Edits to a minibinder against a Sel1 repeat family protein

The starting design was an 84-residue helical minibinder that rested its first and third helices against a Sel1 repeat family protein from Burkholderiaceae. All structures and changes in binding described here were computed, not measured.

Target sequence, possibly a single domain: MSKYFLEGREVPETDAASAWFAHAASSGIEISRAIDIWEDAATLEGDNSRLAVGEAGIRIEFTTKK

Starting binder: MSKEEKKAELLLKRNQMLSILLQDYATAASEKLGAEEFLEEAEKALEKEADGFDSDAEKATEATKNLIKALEKITKKERKKAAQ

The two are predicted to dock like this:
Amino acid sequence: MSKYFLEGREVPETDAASAWFAHAASSGIEISRAIDIWEDAATLEGDNSRLAVGEAGIRIEFTTKK
Amino acid sequence: MSKEEKKAELLLKRNQMLSILLQDYATAASEKLGAEEFLEEAEKALEKEADGFDSDAEKATEATKNLIKALEKITKKERKKAAQ
Repeated sequence: MSKYFLEGREVPETDAASAWFAHAASSGIEISRAIDIWEDAATLEGDNSRLAVGEAGIRIEFTTKK
Repeated sequence: MSKEEKKAELLLKRNQMLSILLQDYATAASEKLGAEEFLEEAEKALEKEADGFDSDAEKATEATKNLIKALEKITKKERKKAAQ
């Protein structure tokens, strides 16, 4: 459904998620917050969370449904 | 398959994916903190909850909550030590 990009390359969702959780750990972000950000970034309303995962080089493209 | 069964399947898969991603978090935290014993403690926490992730969505949700709690306790302890 959605497409995930890591540093401009399309990757499986799991690879993007792994990169985010590794970044969060290295940046000192708590686990619960890292989960909340990741899951919110996958929603249409998650603009701020998408900015946060963008710091790890991740971009998410949505498949919109009419 | 019913809507409730599809929701349960998605929740189970979410929790199974989180178990893998929390392992990635623990690995990166261990490397950042230079705390190899922390990774051993984190892997024991993952093994303790492993059966729940292979059961149903309710048990997998409980396993996820327990794992998050255990890993946050371990990471807070190690980060506090690194800050001293």

On binder helix 1, Y25 lay against target F21, A24, A25 and I31 and hydrogen-bonded to the I29 backbone. Binder L18, L21 and A28 extended the nonpolar contact, while R14 paired with target E39 and D24 bonded to target S18. From helix 3, binder I68, L71 and E72 gathered around target I31.

Trial 1 made K6R+E78H, at two binder positions with no steady target contact. The predicted effect on binding was favorable, and this variant became the reference, the design on which further edits were made. Neither new residue engaged the target, so the contacts did not explain the gain.

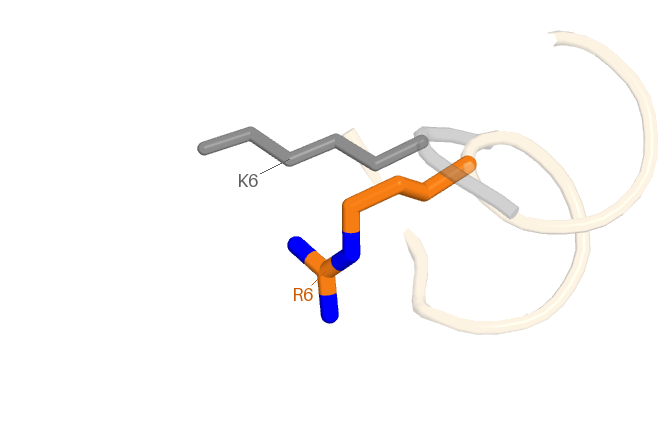
K6R, with the old side chain gray and the new one orange; target residues, blue in close-ups, are too distant to appear. In every panel, a dashed line is a polar contact in that particular model; a bond that most other predictions lack is treated as absent in the text.

Trial 2 made L21F+L22F. Binder L21 had sat against target A17, S18 and F21, while L22 grazed target F21, I31 and I35. The predicted affinity trailed that of the reference. The ring at position 21 met target T14, A17 and F21, and its neighbor met I31 and I35. Binder Y25 and K32 gained contacts, but E72 and R79 lost hydrogen bonds to the target backbone, suggesting that the added bulk shifted helix 3.

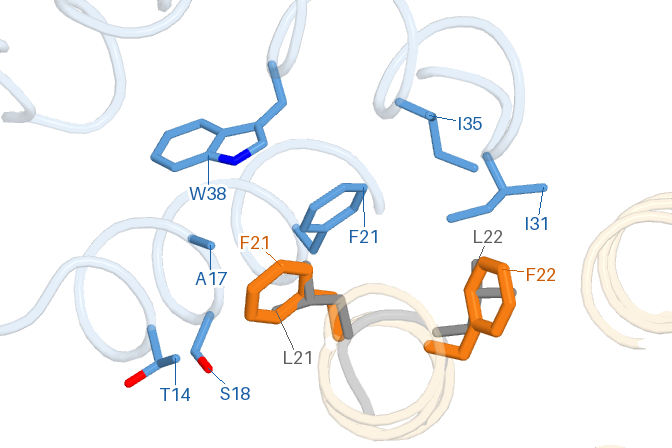
L21F+L22F beside target T14, A17, S18, F21, I31, I35 and W38.

Trial 3 made E4K+A26V+L46F, all outside the contact surface. After these edits the binder was predicted to bind tighter, and they were carried into the reference. The new residues also stayed off the target. An effect on the binder's own helix packing was possible, but no single edit could be credited.

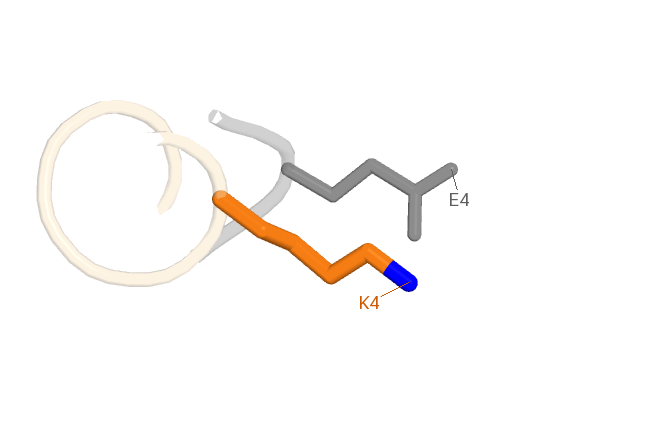
E4K, with no target residue near enough to draw.

Trial 4 made L18H+Y25T. Binder L18 had touched target I35, and Y25 had covered the patch around target F21 and I31. The predicted effect was strongly unfavorable. The variant could not be placed reliably on the target. Losing the large ring and making position 18 more polar probably removed important nonpolar packing.

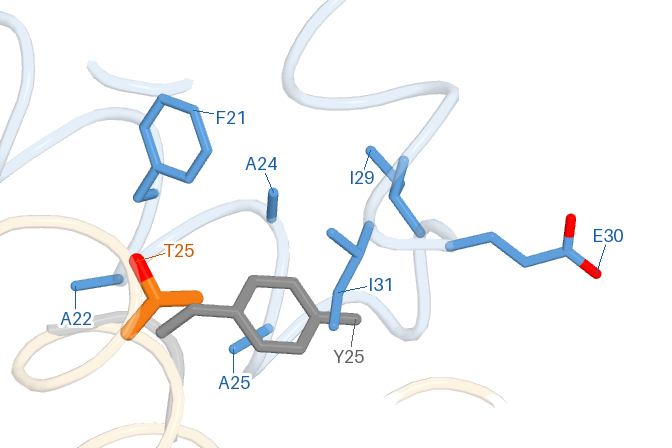
Y25T, overlaid on the reference pose, with target F21, A22, A24, A25, I29, E30 and I31.

Trial 5 made L11I+S19F+D54E, where none of the old residues had held the target. The computed affinity roughly equaled that of the reference. The replacements made no lasting contact either, so the added ring apparently had nothing on the target to cover.

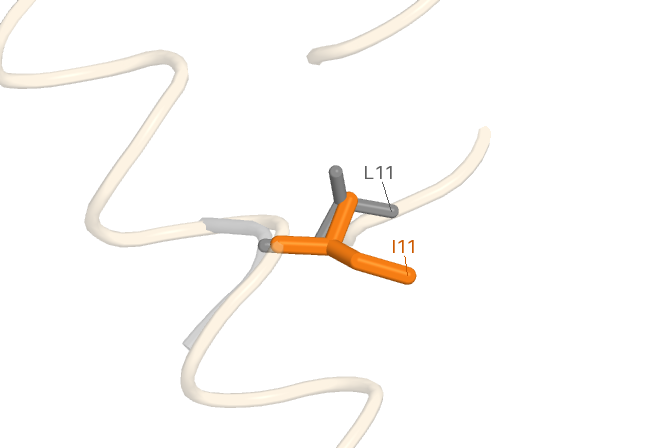
L11I, with no target residue within drawing range.

Trial 6 made R14N+Y25F+I68Y. Binder R14 had formed a salt bridge with target E39, Y25 had bonded to the target I29 backbone, and I68 had touched target I31 and I35. Afterward the binder was expected to bind far more loosely, and no dependable pose emerged. The lost charge, the missing hydroxyl and crowding at position 68 were all plausible causes.

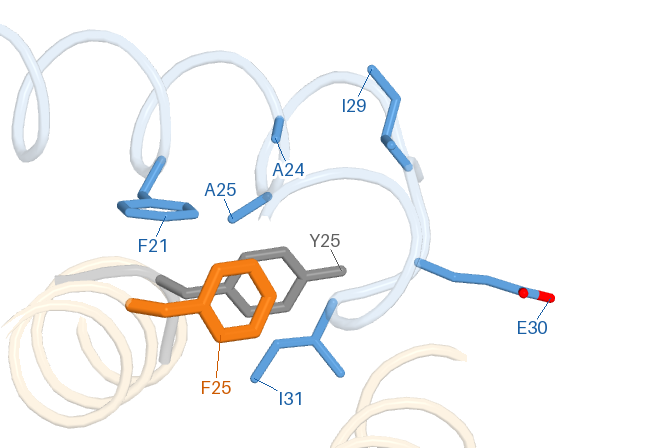
Y25F among target F21, A24, A25, I29, E30 and I31.

Trial 7 made A29L+I68F+E72T. Binder A29 had skimmed target A25, and I68 had met target I31 and I35. Binder E72 had leaned on I31 and hydrogen-bonded to the side chain and backbone of target S32, despite the like charge of target E30 nearby. The prediction was strongly unfavorable. L29 still only skimmed A25, F68 kept just I35, and T72 merely brushed I31. Threonine was probably too short to reach S32, though the ring at position 68 may also have hurt.

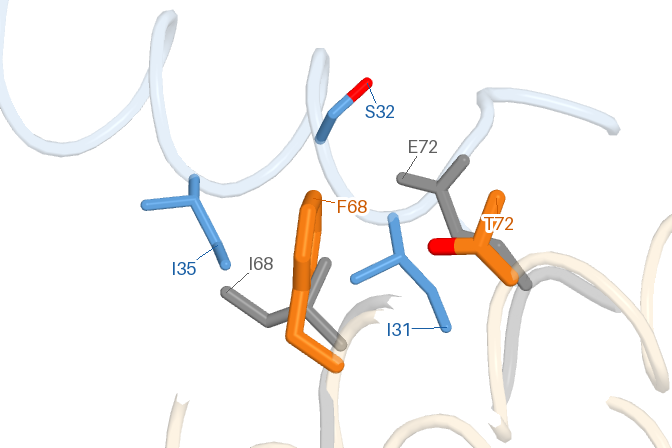
I68F+E72T opposite target I31, S32 and I35.

Trial 8 made L11I+E40R+T75V. Of the old residues, only T75 had reached the target, lightly, at I31. The predicted affinity was about level with the reference. V75 made no steady contact and binder K32 left target S26, suggesting that neither contact mattered much.

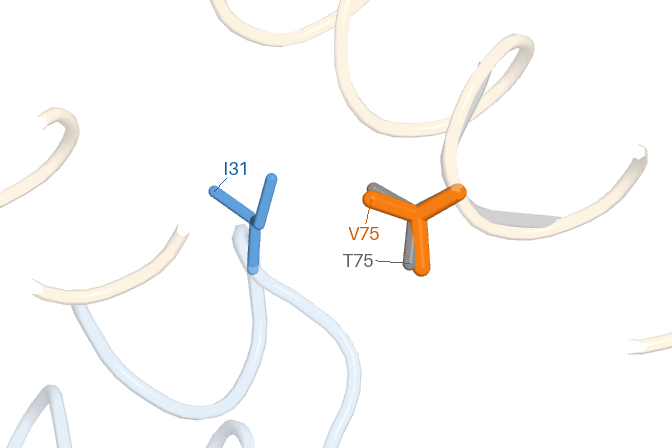
T75V near target I31.

Trial 9 made I68V+T75V, changing the isoleucine over target I31 and I35 and the threonine at the edge of I31. The binder was predicted to bind much as before. V68 lay against target I31 and S32, while V75 stayed clear. A smaller branched, nonpolar side chain seemed sufficient at position 68.

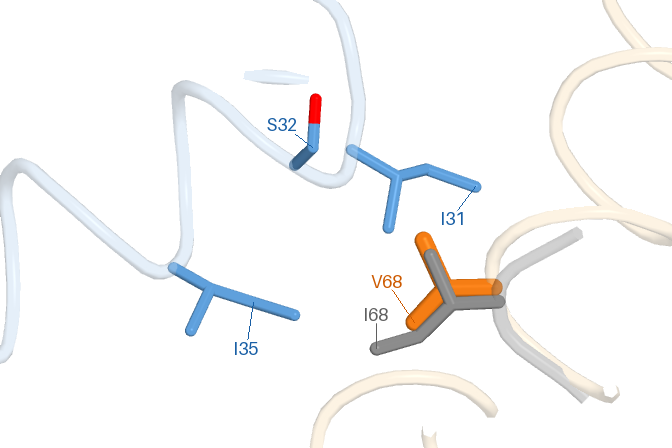
I68V with target I31, S32 and I35.

Trial 10 made K7R+T64S, two conservative edits at positions that had not engaged the target. They had essentially no predicted effect. Neither new residue made contact, while binder L18 picked up target F21 and binder L71 lost target I31, apparently a harmless rearrangement.

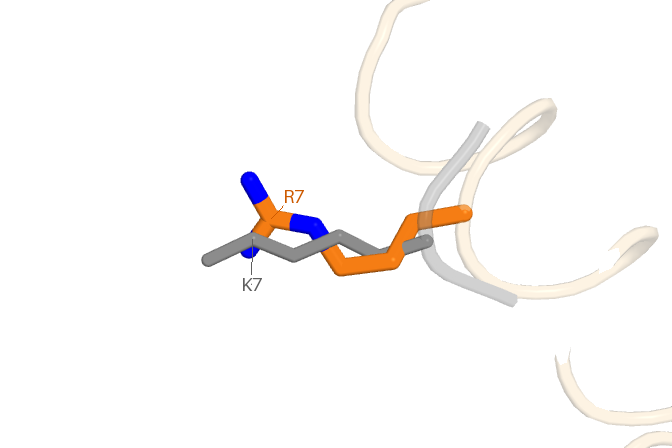
K7R, with no target residue close enough to show.

Trial 11 made D54T+T75V. Binder D54 had been off the interface, and T75 had grazed target I31. The modelled affinity about matched that of the reference. Neither replacement held the target, and binder L71 again slipped off I31, a contact that looked dispensable.

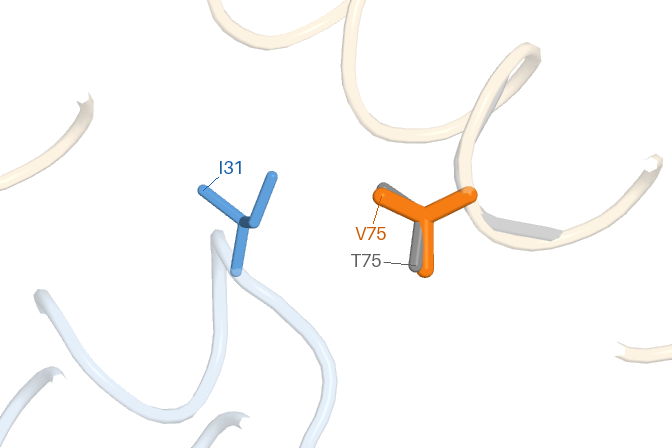
T75V alongside target I31.

Trial 12 made L22M+D24N. In the reference, binder L22 rested on target I31, and D24 both pressed against and hydrogen-bonded to target S18. After these edits the binder was predicted to bind more loosely. M22 still met I31, and binder I68 gained target S32, but N24 kept only the hydrogen bond. A neutral amide may have been a weaker partner for the serine hydroxyl than a carboxylate, or flexible methionine a poorer fit than leucine.

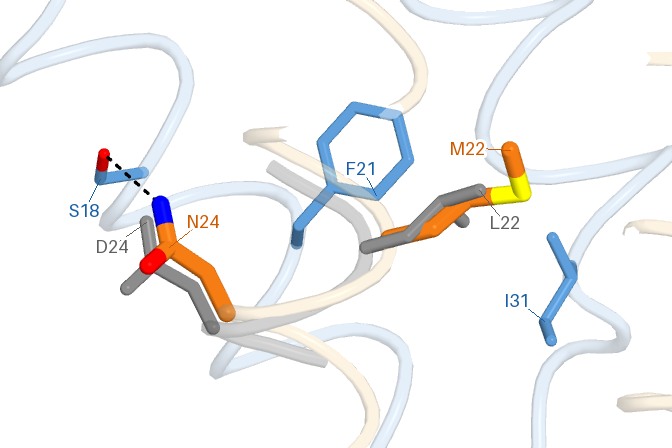
L22M+D24N with target S18, F21 and I31.

Trial 13 made E40R+T64S+I68V, of which only I68 had touched the target, at I31 and I35. The computed effect was about neutral. V68 kept both partners, again suggesting that valine sufficed. As in trial 10, binder L18 gained target F21 and binder L71 released I31.

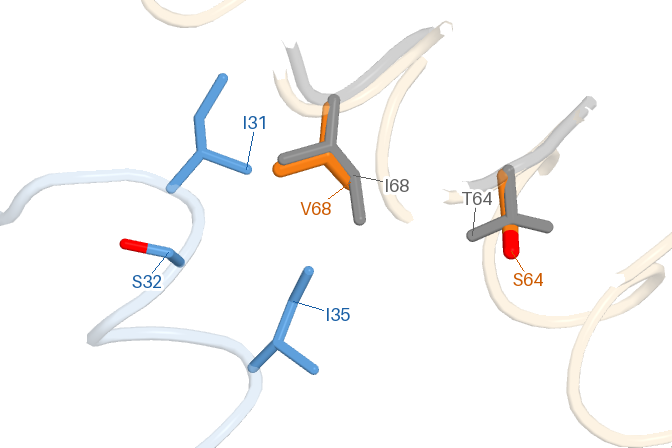
T64S+I68V facing target I31, S32 and I35.

Trial 14 made A28W+R79Q. Binder A28 had sat against target A22, while R79 had bonded to the backbone of target A25 and lain over G28. The predicted affinity fell far below that of the reference, and the binding pose was uncertain. Tryptophan may not have fitted where a methyl group had, and the shorter glutamine may have missed the backbone.

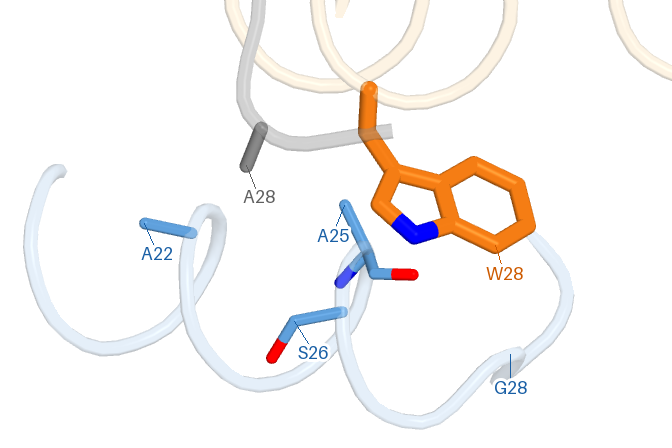
A28W with target A22, A25, S26 and G28.

Trial 15 made R14K+L18N, at the residues that had paired with target E39 and covered target I35. The resulting binder was expected to bind more loosely. K14 preserved the salt bridge, but N18 had no steady contact. Lost nonpolar packing on I35 was the likelier cause, although the edits were not separated.

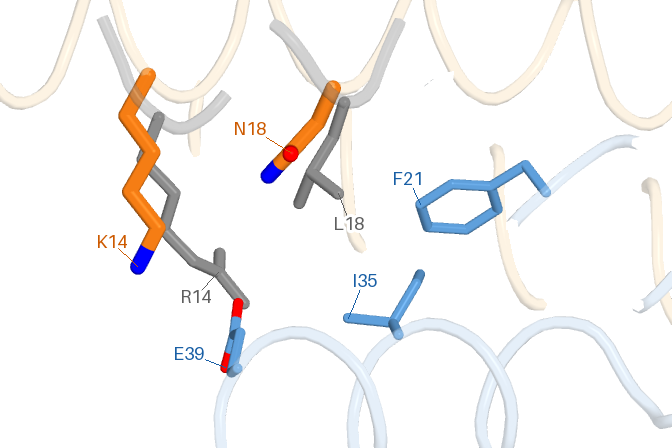
R14K+L18N near target F21, I35 and E39.

Trial 16 made E62K+T64S+T75V along helix 3, where only T75 of the three had brushed the target, at I31. No real effect on binding was predicted. V75 kept that light touch, the other two stayed clear, and binder L71 once more lost I31 at no apparent cost.

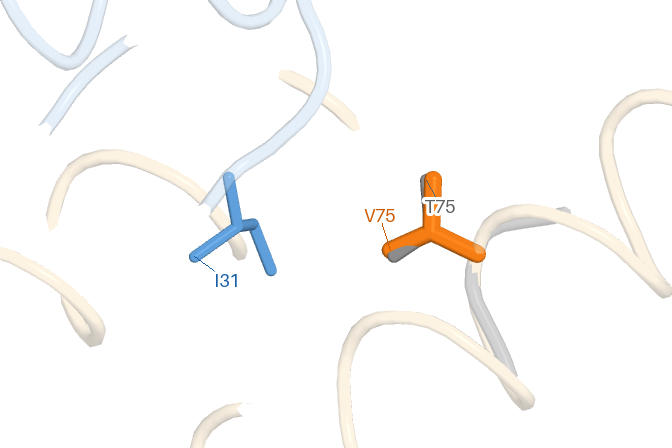
T75V next to target I31.

Trial 17 made D24R+K32Y. Binder D24 had bonded to target S18, and K32 had rested on target S26. The computed affinity trailed that of the reference. R24 lay against target S18 and A22 without the hydrogen bond, and Y32 stayed on S26. Together with trial 12, this suggested a preference for aspartate at position 24, though neither trial changed it alone.

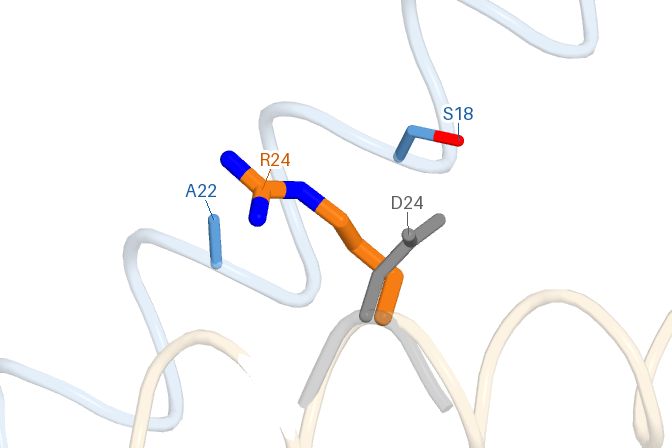
D24R beside target S18 and A22.

The best design came from trial 3 and carried E4K+K6R+A26V+L46F+E78H: MSKKERKAELLLKRNQMLSILLQDYVTAASEKLGAEEFLEEAEKAFEKEADGFDSDAEKATEATKNLIKALEKITKKHRKKAAQ

It was predicted to bind far better than the start, with a confidently modelled interface, yet none of its edited residues steadily touched the target. The original contacts remained, with added packing of binder M17 on target T14, L22 on I31 and D24 on S18. The edits presumably acted indirectly.

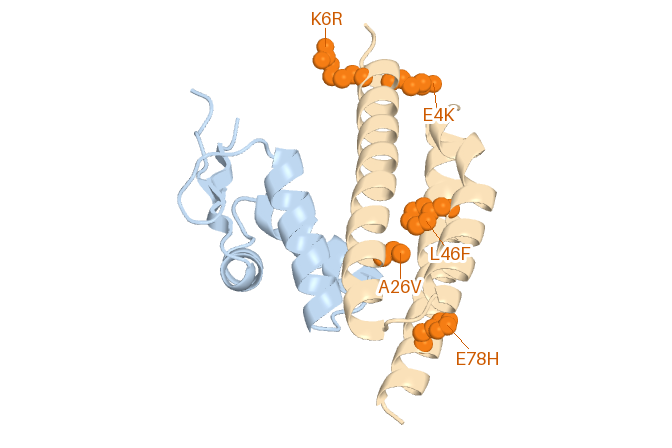
The final complex, with the target pale blue, the binder pale orange and side chains changed from the start as orange spheres.

Against this target, the predictions favored nonpolar cover over F21, I31 and I35, supplied by binder Y25, leucines at 18, 21 and 22, and isoleucine or valine at 68. Around that core they favored a small residue at 28 facing target A22, a positive charge at 14 for target E39, aspartate at 24 for target S18, glutamate at 72 for target S32, and arginine at 79 for the target A25 backbone. The contacts of binder K32, L71 and T75 appeared less important. Variants that added aromatic bulk at 21, 22, 28 or 68, made 18 polar, or replaced Y25 were disfavored, although these edits always came in combination, so each preference remained an inference. Overall, the predictions favored keeping this binding face and varying positions away from it.